# Interface edits in a minibinder against a DUF1488 protein

The target is a DUF1488 domain-containing protein from Burkholderiaceae.

Target sequence: MDYELTPGKAPVLVSGDVHFWLTIDGRVQHYVVSHEALEDHFGDTHGAAGDGIAAFNRGRDAICRVAAAKLGSASVMDSGEFIVVGTFDL

Starting binder sequence: PTKEELIQELASLYLAAYNSADEEEQSEFLQYVGRGELPPMSPTLRRKYDRAVERYMRVSGGERPDLREVGRAFLAKLRAEEAAASGARAAANQ

Here is the predicted structure of the unmutated complex.
Amino acid sequence: MDYELTPGKAPVLVSGDVHFWLTIDGRVQHYVVSHEALEDHFGDTHGAAGDGIAAFNRGRDAICRVAAAKLGSASVMDSGEFIVVGTFDL
Amino acid sequence: PTKEELIQELASLYLAAYNSADEEEQSEFLQYVGRGELPPMSPTLRRKYDRAVERYMRVSGGERPDLREVGRAFLAKLRAEEAAASGARAAANQ
């Protein structure tokens, strides 16, 4: 499975969550990694997410790997529009 | 959160919706923004937008957010992304 952050669609911080887009096998899929997941796994030296985009960048490879693996999951189908990466996915 | 912080959140929701759209839909999105109108959003993003509007109204004493102000904040974010992308490309070419 080939995946990359979609060129031209920069990650967007919204209310602590980071929206991002992966191109997976030539198709674009919308994801959101939760504030809780960013804080739990990729916080700064004090454990806080702080700047959510910075936390996303610290965990980019892990977040994108997990996100790509979730494609086709039943929990993904519940939202219908984007796939959520939560703290228990990481 | 302050009124300004909530305007930025609404603008970030515009940007997420814009990024989810294809090139033709992005052009249409910008036309709505230019007219001061609410641009198209998916049902899930629209619900997040509506909740942010509700929070705005609580801190503003019942005033609804000005869509032209949200649109200006959105365009500022979009220009900042374009400037960052241009700078990164220039650095890579050196």

All structures and outcomes described here come from computation, and none has been measured in the laboratory.

## Glu9→Ser

The binder edit Glu9→Ser ranks worse than the starting sequence, which serves as the baseline. Glu9, in helix 1, hydrogen-bonds to the target's Ser15. Serine may be too short to reach that partner, although the design cannot be placed reliably on the target.

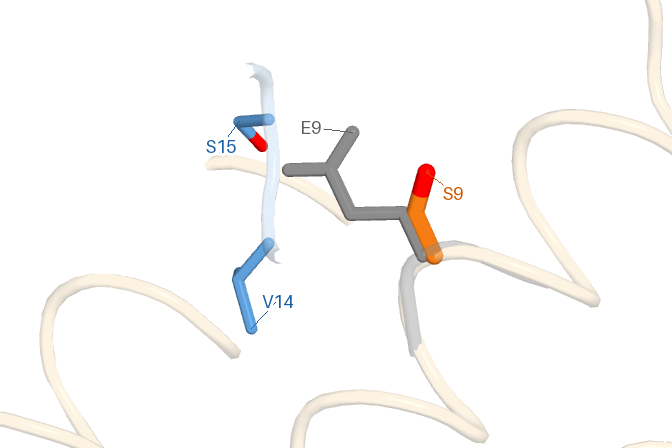
Glu9→Ser laid onto the baseline pose, with the old side chain gray, the new one orange and the target's Val14 and Ser15 blue. In every panel, a dashed line is a polar contact in that particular model; the text follows the consensus of the predictions, so the two can differ.

## Glu9→Arg

With Glu9→Arg, the binder also comes out behind in the prediction, again with an uncertain pose. Arginine has ample reach but donates hydrogen bonds where glutamate accepts them, so length alone is probably insufficient opposite the target's Ser15.

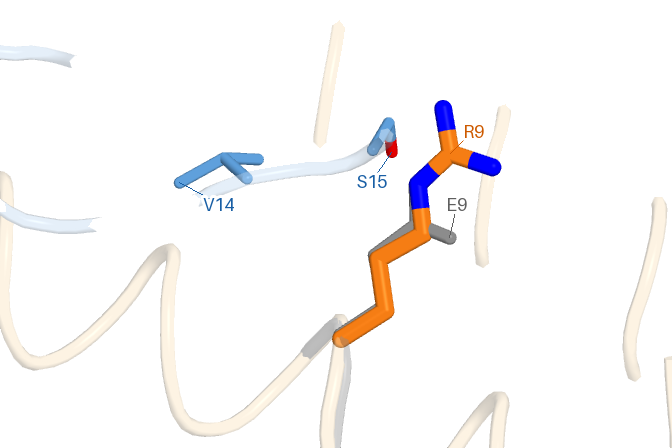
Glu9→Arg superimposed on the baseline pose beside the target's Val14 and Ser15.

## Thr44→Ser

Thr44→Ser, in helix 3, ranks better and becomes the baseline. Threonine rests against the target's Phe82; serine keeps that contact and adds a hydrogen bond to the target's Glu81. The binder's Leu45 and Lys48 also gain contacts with the target's His30 and His19, respectively. Removing the methyl group may free the hydroxyl to turn and let the helix settle closer.

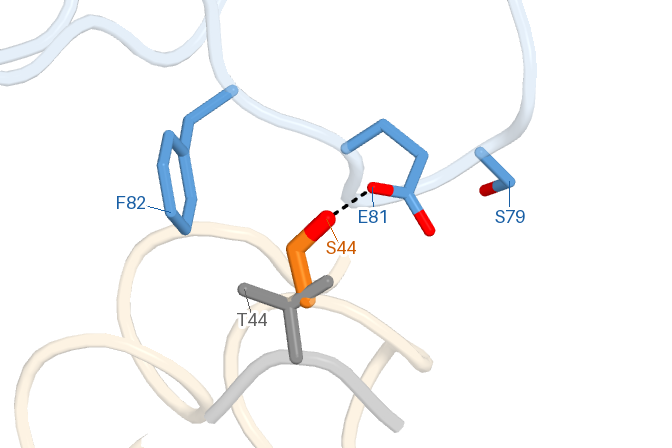
Thr44→Ser with the target's Ser79, Glu81 and Phe82.

## Ser20→Phe

The design carrying Ser20→Phe is far inferior by the score. Ser20, in helix 1, hydrogen-bonds to Trp21 and His30 on the target's strands. A phenyl ring can form neither bond and probably crowds the site, and no dependable complex emerges.

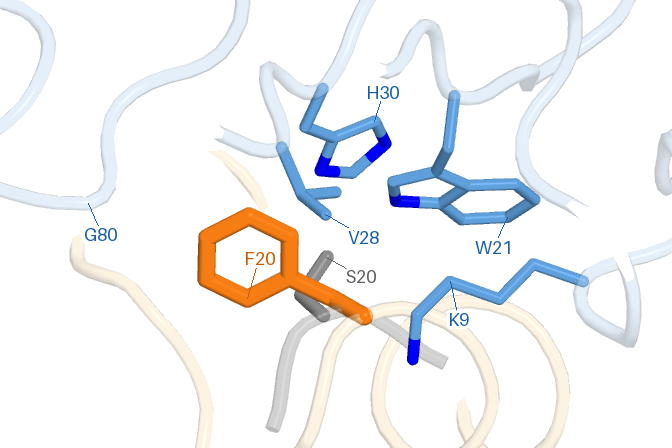
Ser20→Phe among target residues including Trp21, Val28 and His30.

## Ser20→Tyr

Ser20→Tyr falls far behind the baseline, and its placement is unresolved. Tyrosine retains a hydroxyl but carries it beyond a bulky ring, presumably too far out to replace serine's bonds.

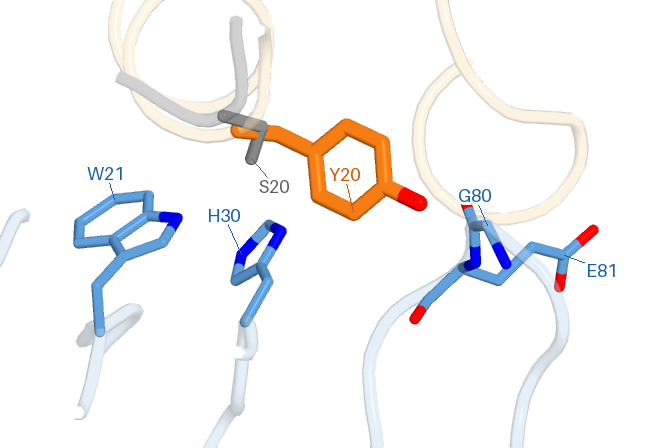
Ser20→Tyr near the target's Trp21, His30, Gly80 and Glu81.

## Leu15→Asp, Asn19→His, Lys48→Ile and Glu81→Arg

Together, Leu15→Asp, Asn19→His, Lys48→Ile and Glu81→Arg rank worse. In helix 1, Asp15 still meets the target's Val12, but sets a charge against a nonpolar side chain. His19 preserves asparagine's contacts with the target's Lys9 and Trp21. In helix 3, Ile48 stays against the target's Phe82 but gives up lysine's salt bridge to Asp17 and contact with His19. Arg81, in helix 4, only grazes the target from Ala10 to Val12.

The binder's Ala21 gains a backbone hydrogen bond to the target's Lys9, while its Ala16 loses contact with the target's Trp21. No single edit can be assigned the decline.

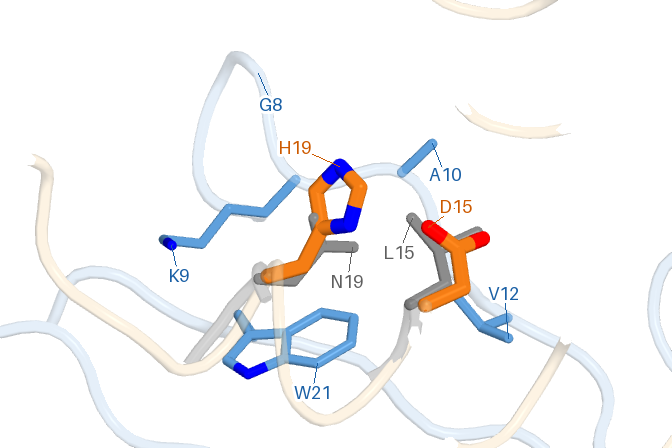
Asn19→His and Leu15→Asp with target residues including Lys9, Val12 and Trp21.

## Ser20→Arg

Ser20→Arg ranks far worse than the baseline. The prediction settles on no clear arrangement, plausibly because a long, charged side chain cannot fit where serine links the target's Trp21 and His30.

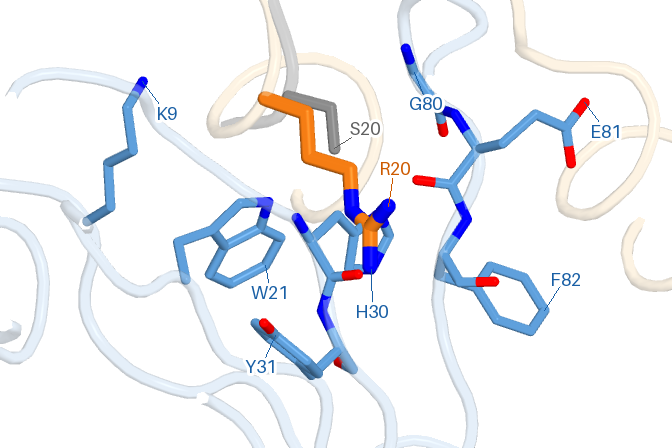
Ser20→Arg laid onto the baseline pose, near target residues including Trp21, His30 and Glu81.

## Ser20→Gln

By the score, Ser20→Gln is far inferior, and it too lacks a trustworthy pose. Glutamine is neutral and can hydrogen-bond, which suggests that this site demands small size as well as polarity.

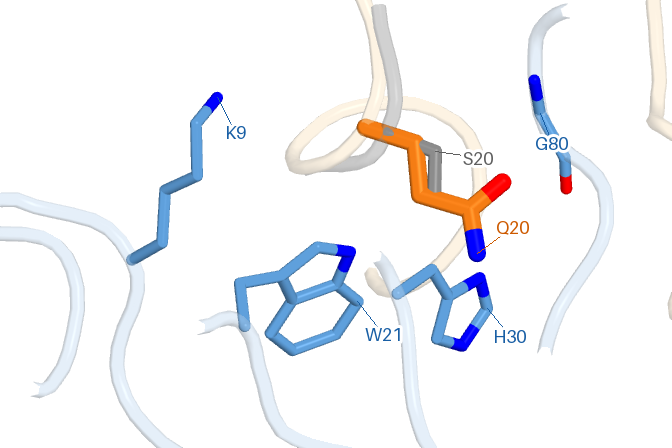
Ser20→Gln overlaid on the baseline pose with the target's Lys9, Trp21, His30 and Gly80.

## Glu81→Gln

The binder edit Glu81→Gln comes out far ahead and joins Ser44 in the baseline. From helix 4, glutamate merely brushes the target's Ala10, whereas glutamine lies against Gly8 in the same target loop and hydrogen-bonds to its backbone. The side chains are similar in size, so the gain probably reflects the amide, which can donate a hydrogen bond and costs less to bury than a charge.

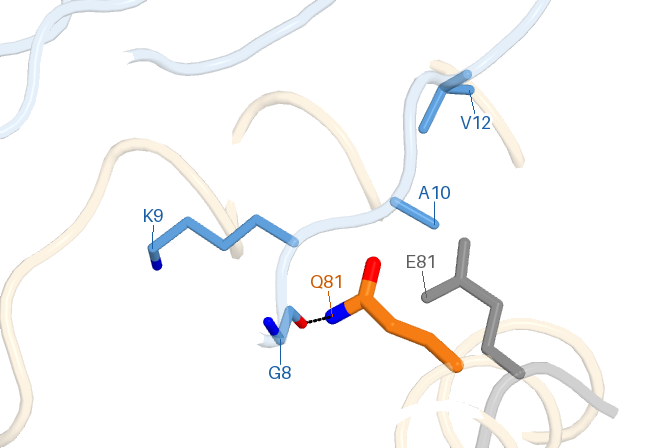
The binder's Glu81→Gln beside the target's Gly8, Lys9, Ala10 and Val12.

## Leu13→Ile

Leu13→Ile, in helix 1, ranks worse. Both isomers contact the target's Val14, while the binder's Glu9 shifts its packing from that valine to the target's Ser15. These small differences do not explain the result.

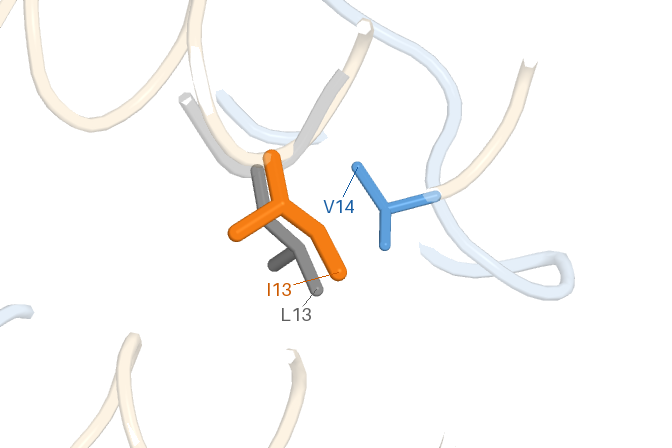
Leu13→Ile opposite the target's Val14.

## Ser20→Val

The prediction puts Ser20→Val far behind. Valine touches the target's His30 but loses serine's hydrogen bonds to it and to Trp21. The binder's Ser42 also loses its bond to the backbone of the target's Gly80, and Leu45 its contact with the target's Phe82. Even a modest nonpolar branch appears to disturb neighbouring parts of the interface.

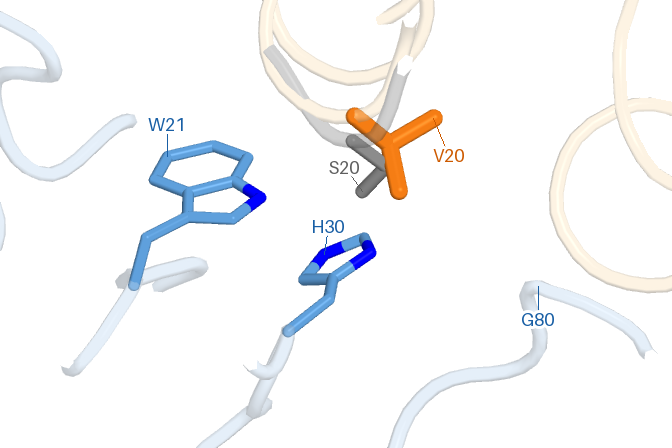
Ser20→Val with the target's Trp21, His30 and Gly80.

## Glu9→Gln, Ala21→Tyr, Pro43→Arg and Leu45→His

Combining Glu9→Gln, Ala21→Tyr, Pro43→Arg and Leu45→His gives a design that ranks far worse. In the baseline, Glu9 lies against the target's Val14, the loop residue Ala21 skims the target's Lys9, and Pro43 skims the target's Glu81. Leu45 nestles against the target's His30 and Phe82. A polar ring may suit that spot poorly, but with simultaneous edits and no reliable pose, the cause remains open.

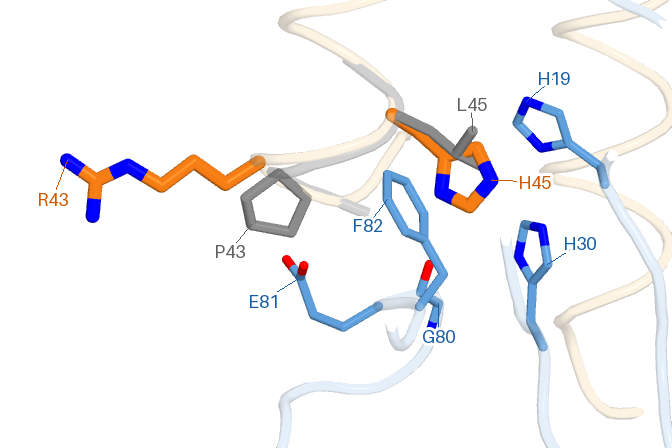
Leu45→His and Pro43→Arg with target residues including His30, Glu81 and Phe82.

## Ser20→Asn

Ser20→Asn is far inferior to the baseline by the score. Asparagine keeps the hydrogen bond to the target's Trp21 but only leans on His30. The binder's Asn19, Ala21 and Gln81 gain contacts around the target's Lys9 and Ala10, while Glu9, Leu45 and Gln81 lose their packing against the target's Val14, Phe82 and Gly8, respectively. The larger side chain seems to shift how the binder sits.

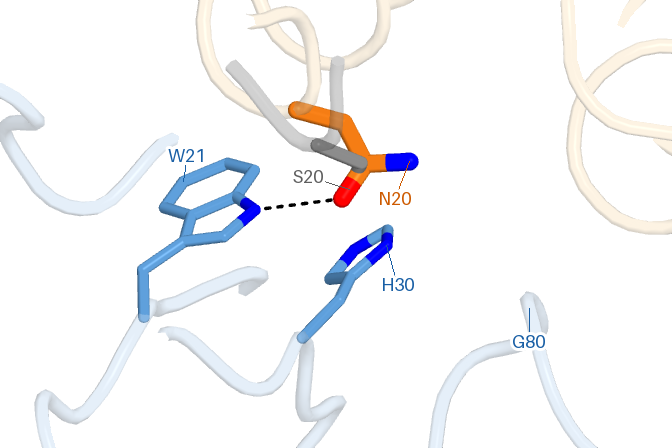
Ser20→Asn beside the target's Trp21, His30 and Gly80.

## Glu9→Ser, Asn19→His, Pro43→Leu and Leu45→Ile

A design with Glu9→Ser, Asn19→His, Pro43→Leu and Leu45→Ile comes out far behind. The edits alter helix 1 where it meets the target's Val14, Lys9 and Trp21, and helix 3 near the target's His30, Glu81 and Phe82. The new pose is too uncertain to interpret. Glu9→Ser, unfavorable alone in the starting sequence, may contribute.

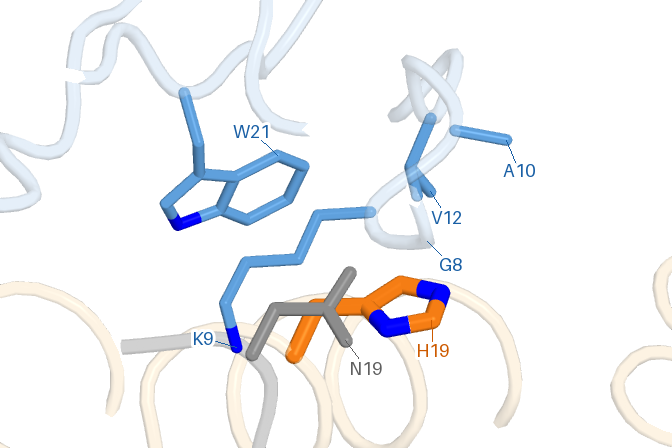
Asn19→His among target residues including Lys9, Ala10 and Trp21.

## Ala11→Gly, Leu13→Ile, Pro43→Arg and Lys48→Ile

Together, Ala11→Gly, Leu13→Ile, Pro43→Arg and Lys48→Ile are superior by the score, and all enter the baseline. Binder position 11 has no persistent target contact before or after. Ile13 stays against the target's Val14, with Glu9 again shifting its packing to the target's Ser15. Ile48 retains contact with the target's Phe82 but not with Asp17 or His19.

Arg43 turns proline's glancing contact with the target's Glu81 into a backbone hydrogen bond. Proline lacks a backbone NH, so restoring one may help, although no design isolates this edit.

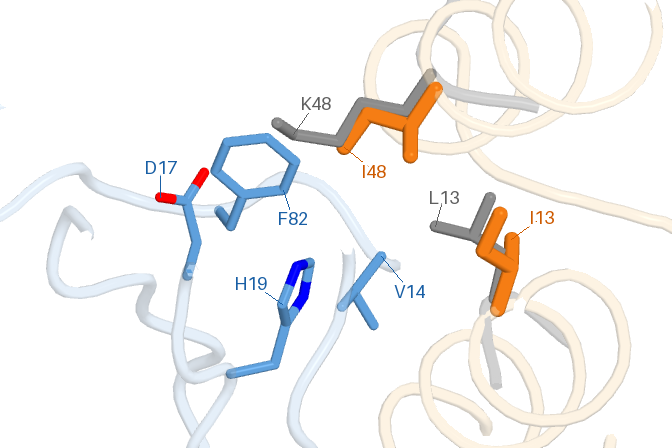
Lys48→Ile and Leu13→Ile with the target's Val14, Asp17, His19 and Phe82.

## Gln26→Ile

Gln26→Ile, in helix 2, ranks about level with the baseline and is not kept. Glutamine's faint contact with the target's Lys9 disappears, consistent with a peripheral position. The binder's Leu45 also loses its packing against the target's His30 and Phe82, and the contacts do not explain why this costs so little.

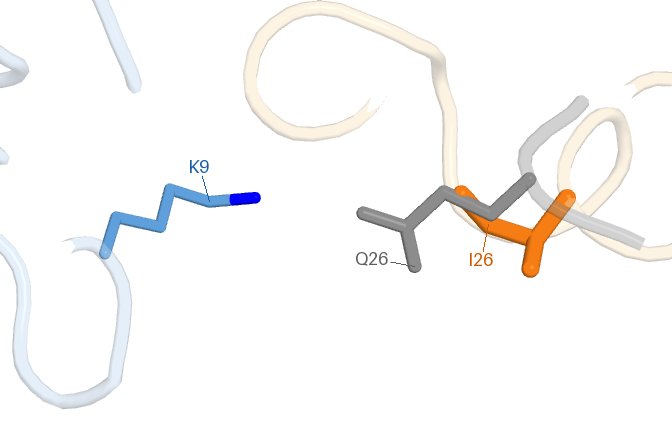
Gln26→Ile near the target's Lys9.

## The resulting design

The best design carries Ala11→Gly, Leu13→Ile, Pro43→Arg, Thr44→Ser, Lys48→Ile and Glu81→Gln. It ranks far better than the start, and its interface is predicted with confidence.

Final binder sequence: PTKEELIQELGSIYLAAYNSADEEEQSEFLQYVGRGELPPMSRSLRRIYDRAVERYMRVSGGERPDLREVGRAFLAKLRAQEAAASGARAAANQ

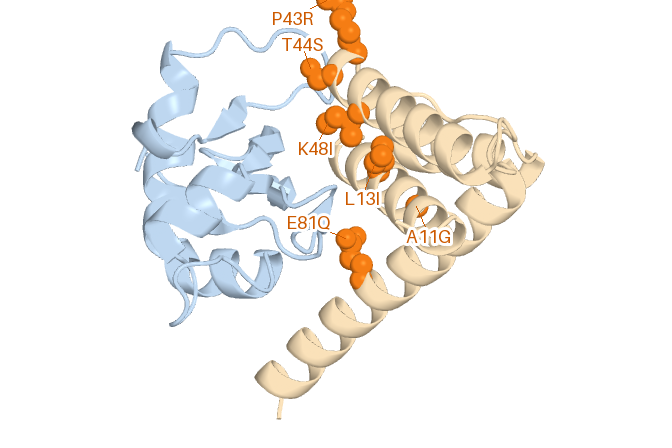
The final complex, with the target pale blue, the binder pale orange and side chains that differ from the start as orange spheres.

## What the predictions favor

Above all, the predictions favor serine at binder position 20, bonded to the target's Trp21 and His30. Every replacement tried is larger and ranks far worse, whether aromatic, aliphatic, polar or charged. Elsewhere in helix 1, glutamate is preferred to serine or arginine at position 9, opposite the target's Ser15. The best design keeps nonpolar residues at 13, 15 and 16 against the target's Val14, Val12 and Trp21, and Asn19 against the target's Lys9 and Trp21. Ile13 is no advantage alone.

Against the target loop from Gly80 to Phe82, serine is favored over threonine at binder position 44, accompanied by hydrogen bonds from Ser42 and the Arg43 backbone and by nonpolar packing from Leu45 and Ile48. The salt bridge to the target's Asp17 appears dispensable. At binder position 81, the predictions strongly favor neutral glutamine over glutamate, placing an amide against the backbone of the target's Gly8 and Ala10.